The binder covered a mostly helical surface of a DUF4333 domain-containing protein from an Acidimicrobiaceae bacterium: a hydrophobic patch with charged residues along its edges. Every structure and binding effect described here came from prediction, and none from measurement.

Target sequence: MTILMAILLLASGCGSKPAFKDEVAKIIHGRCVVALEQQADSVASLLEAELSIADACTCAVDLVAENYEVIDLTMMGDETMDIVLTNAGRTCTDRLTG

Starting binder, a 79-residue minibinder: SSEREDAREFLDFARAYIRVVRRRRRRGHHHHHHHRTIEFLRSLLEYLEEMAERYRHVDPRIYREIRRLIREIRRLLDQ

In the starting model, the binder's first helix set F10 and F13 against a patch formed by target I27, I28, V70 and T74, while its second helix added F40 and L44. Around them, binder side chains met target K21 and E23 at one edge and D78 and D82 at the other.

Round 1 made the edit E9Q in the first helix, and predicted affinity was far higher. The glutamate had hydrogen-bonded to the backbone of target K21 and lain against K21 and V24. Glutamine kept these contacts and added V70 and a hydrogen bond to the A19 backbone, plausibly because its amide can donate as well as accept. Binder D6 also gained backbone hydrogen bonds to target D22 and E23, although binder F13 lost touch with I27. This became the best design so far.

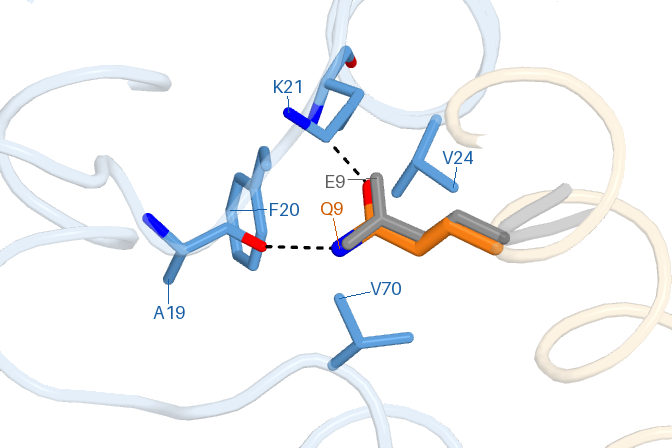
E9Q near target A19, F20, K21, V24 and V70, with the old side chain gray, the new one orange and the target's residues blue. The close-ups each come from a single predicted structure, whose polar contacts are dashed; the text counts only contacts that most of the models share.

In round 2, D6N ranked worse. Despite sharing their negative charge, the first-helix aspartate had hydrogen-bonded to the backbone of target D22 and E23. Asparagine retained only a contact with K21. A carboxylate suits exposed backbone NH groups at the start of a helix, which probably outweighed the repulsion. D6 stayed.

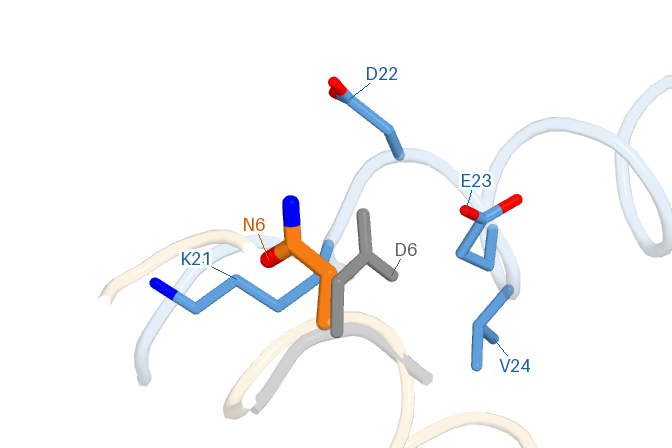
D6N beside target K21, D22, E23 and V24.

Round 3 tried T37S in the second helix, which came out behind in the prediction. Threonine had hydrogen-bonded to target D78, whereas serine hardly reached it. Both carry a hydroxyl, so threonine's methyl group may have helped to aim it. The edit was dropped.

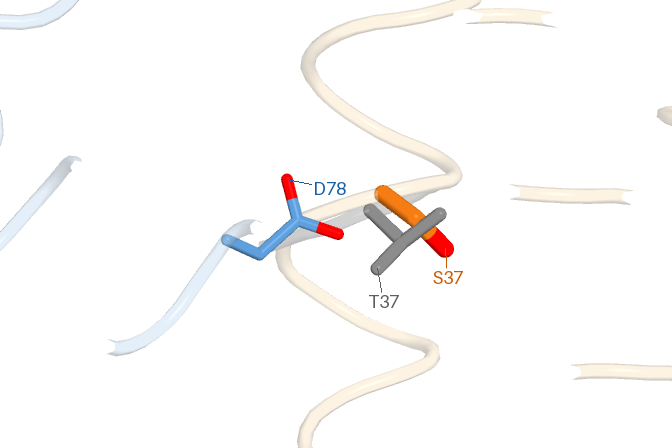
T37S next to target D78.

With F13H, in round 4, the binder was far less likely to bind, by the model. The phenylalanine had rested on target V24, I28, V70 and T74, and the variant could not be placed reliably. A smaller, polar ring was presumably a poor match for this hydrophobic surface, and F13 was retained.

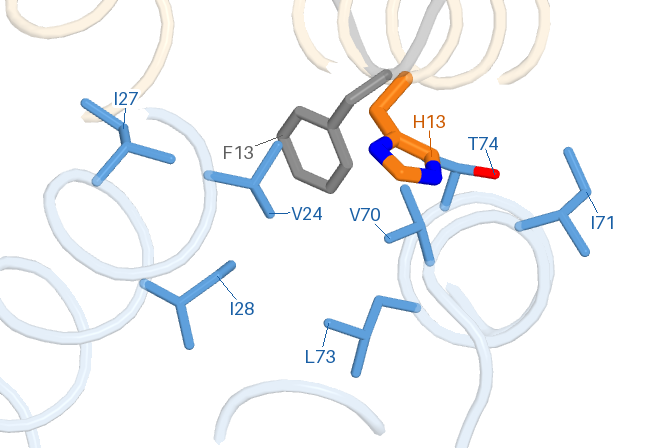
F13H, laid onto the earlier design's pose, among target V24, I27, I28, V70, L73 and T74.

Round 5 combined E5R, D6N and S43W and was strongly disfavored by the calculation. Binder E5 had only grazed target K21, and binder S43 had only grazed I27. No dependable binding pose emerged. D6N had already cost something alone, but the contributions could not be separated, and all were discarded.

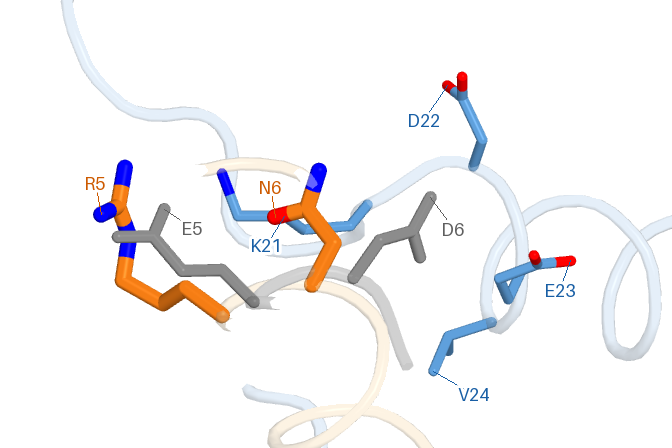
D6N and E5R, laid onto the earlier design's pose, near target K21, D22, E23 and V24.

Y17A followed in round 6 and ranked far worse. This first-helix tyrosine had hydrogen-bonded to target D78 and leaned on D78 and M81. Alanine offers neither a hydroxyl nor a ring, which likely explained why the model no longer settled on a pose. Y17 stayed.

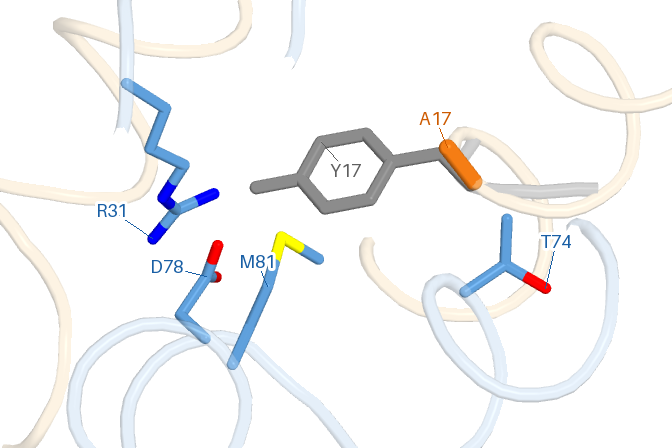
Y17A, laid onto the earlier design's pose, with target R31, T74, D78 and M81.

For round 7, A16H, R36K and L44W were made together, and predicted affinity was far lower. Binder A16 had touched target T74, R36 had formed a salt bridge with target D82, and L44 had sat against target I27. The larger rings might have crowded the interface, but the placement was too uncertain to blame any one edit. None was kept.

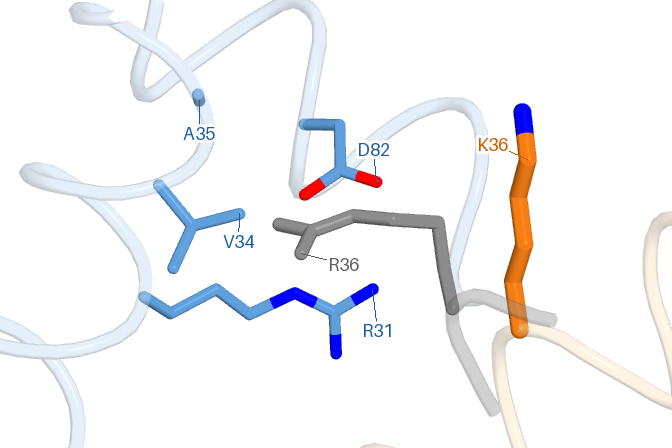
R36K, laid onto the earlier design's pose, near target R31, V34, A35 and D82.

Round 8 tested Q9V, which came out far behind in the prediction. Valine's short side chain cannot replace glutamine's hydrogen bonds to the backbone of target A19 and K21, and the variant had no trustworthy pose. Together with round 1, this suggested that the position needed reach and a neutral polar tip. Q9 remained.

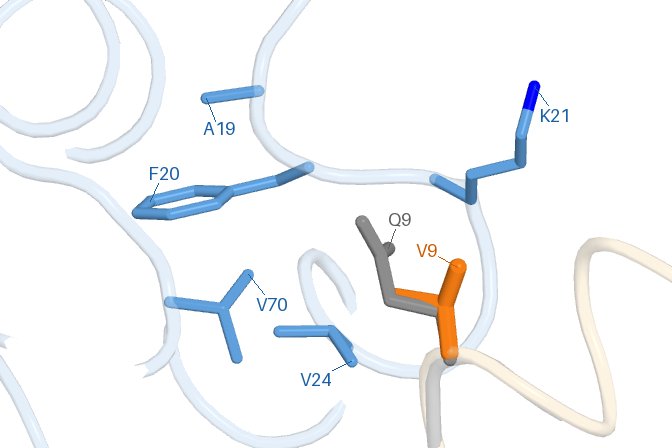
Q9V, laid onto the earlier design's pose, beside target A19, F20, K21, V24 and V70.

In round 9, A16G was favored by the calculation. Alanine had pressed against target T74; glycine scarcely met it, and binder F13 gained a contact with target L73. Glycine usually destabilizes a helix, but removing the methyl may have let the first helix sit closer. The edit joined the best design so far.

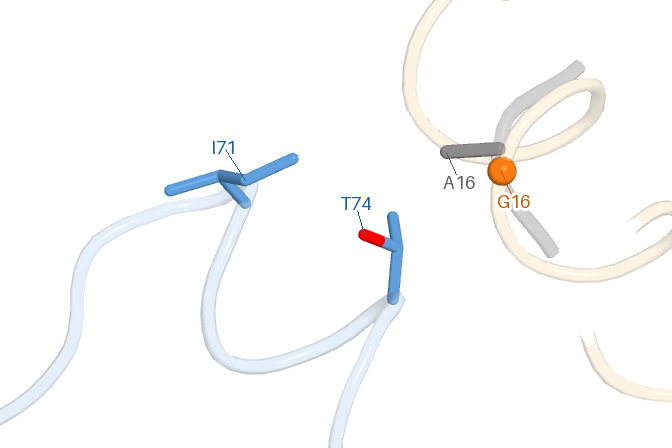
A16G facing target I71 and T74.

The edit in round 10 was E50K, and the ranking was essentially unchanged. Neither side chain at this second-helix position made lasting contact with the target, so the charge reversal apparently had little to act on. E50 was left in place.

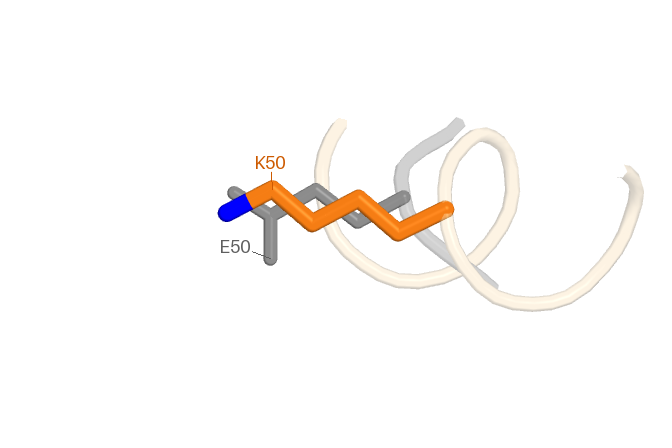
E50K, with no target residue close enough to be drawn.

Round 11 brought R36N, and the binder was less likely to bind, by the model. Arginine's salt bridge to target D82 gave way to a hydrogen bond from asparagine. The partner was the same, but a short, neutral side chain probably held it less well. R36 stayed.

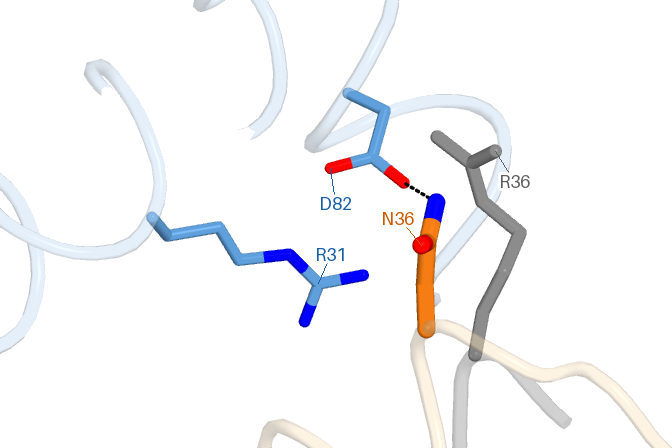
R36N near target R31 and D82.

F10L, in round 12, ranked far worse. Leucine touched the same target residues as phenylalanine: E23, V24 and I27. Elsewhere, however, binder E5 lost target K21, F13 lost L73, and L44 lost I27. The broad ring may have supported the fit of both helices, so a hydrophobic replacement alone seemed insufficient. F10 was retained.

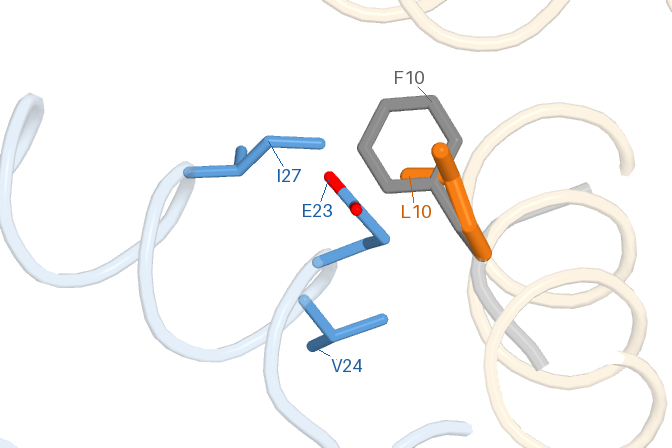
F10L against target E23, V24 and I27.

Round 13 introduced V20N in the first helix, and predicted affinity was higher. Valine had lain against target M75, while asparagine instead hydrogen-bonded to the backbone of T74. Near the end of a target helix, an available carbonyl may reward a donor more than a small hydrophobic contact does. N20 was carried forward in the best design so far.

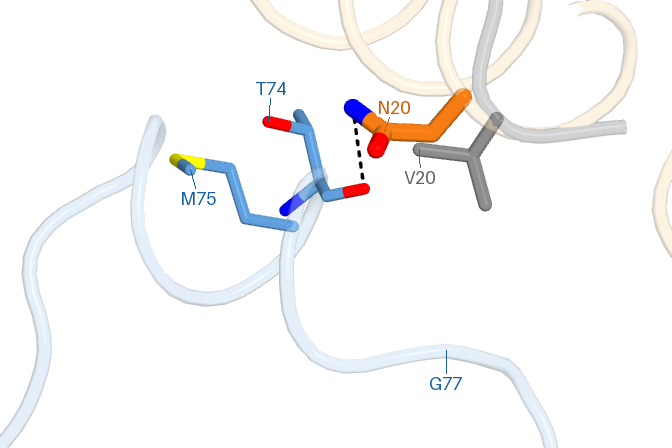
V20N beside target T74, M75 and G77.

Round 14 grouped D6N with the loop edits H29L and H32I, and the variant was strongly disfavored by the calculation. Asparagine hydrogen-bonded to target D22 but lacked aspartate's backbone bonds to D22 and E23, and binder E5 lost target K21. Neither loop position engaged the target steadily, before or after. The contacts did not explain why the drop exceeded that for D6N alone. All were dropped.

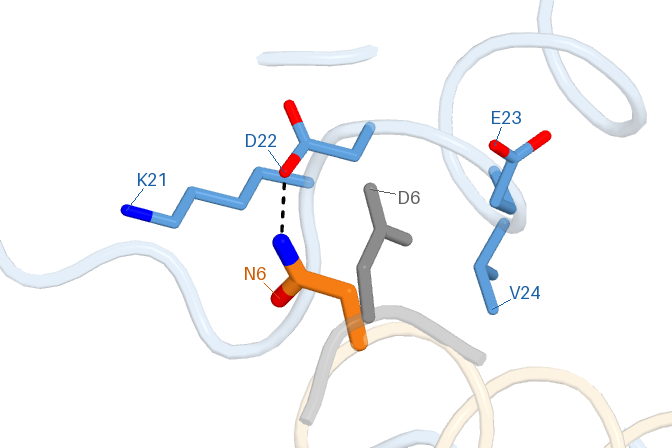
D6N with target K21, D22, E23 and V24.

In round 15, D6N, R36D and F40M together came out far behind in the prediction, with no reliable pose. Besides giving up the D6 carboxylate, they put a negative charge where R36 had paired with target D82 and removed the ring that had covered target I27 and R31. Each could have contributed, and none was kept.

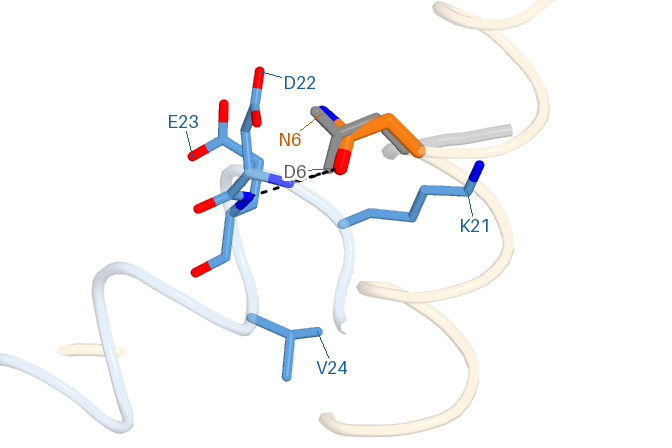
D6N, laid onto the earlier design's pose, near target K21, D22, E23 and V24.

Round 16 joined E5D, H34Y and Y47A, and the result ranked better. Binder D5 touched target K21 as glutamate had, and position 34 made no sustained target contact in either form. Binder Y47 had rested on target K26 and I27, whereas alanine only brushed I27. The contacts did not account for the gain, and no edit could be credited alone. All were kept.

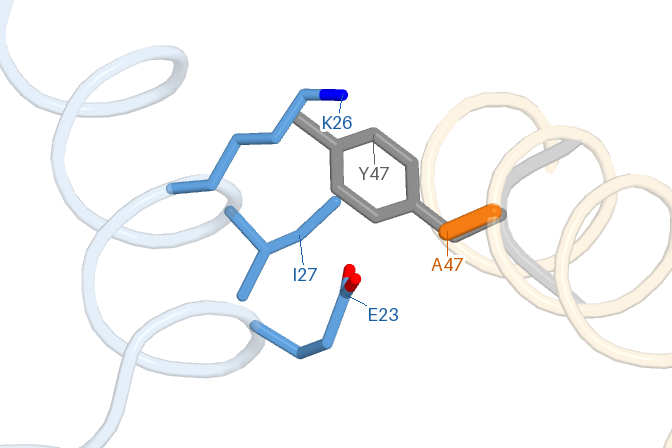
Y47A near target E23, K26 and I27.

That variant was the best design overall, carrying E5D, E9Q, A16G, V20N, H34Y and Y47A. Its predicted affinity was far higher than that of the start, and its interface was modelled with confidence.

Final binder: SSERDDARQFLDFARGYIRNVRRRRRRGHHHHHYHRTIEFLRSLLEALEEMAERYRHVDPRIYREIRRLIREIRRLLDQ

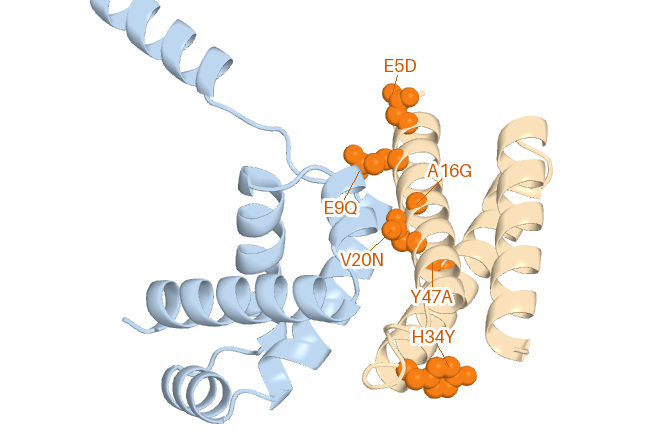
The final complex, with the target pale blue, the binder pale orange and the side chains that differ from the start as orange spheres.

Against this target, the predictions favored phenylalanines at binder positions 10 and 13, over the patch around target V24, I27, I28, V70, L73 and T74. Binder F40 and L44 also covered I27, though neither was tested alone. At one edge, the calculations preferred an aspartate at binder position 6 and a glutamine at 9, both bonding to target backbone near K21. At the other, they preferred binder Y17 and T37 as donors to target D78, and a positive R36 for D82. Near target T74, they favored glycine at binder position 16 and an asparagine donor at 20.

The predictions argued against shrinking the rings at binder positions 10, 13 and 17, replacing Q9 with a short hydrophobic residue, or neutralizing D6 or R36. Even D6, which looked poorly placed among the target's acidic residues, was favored over its neutral counterpart, apparently for the backbone hydrogen bonds it made.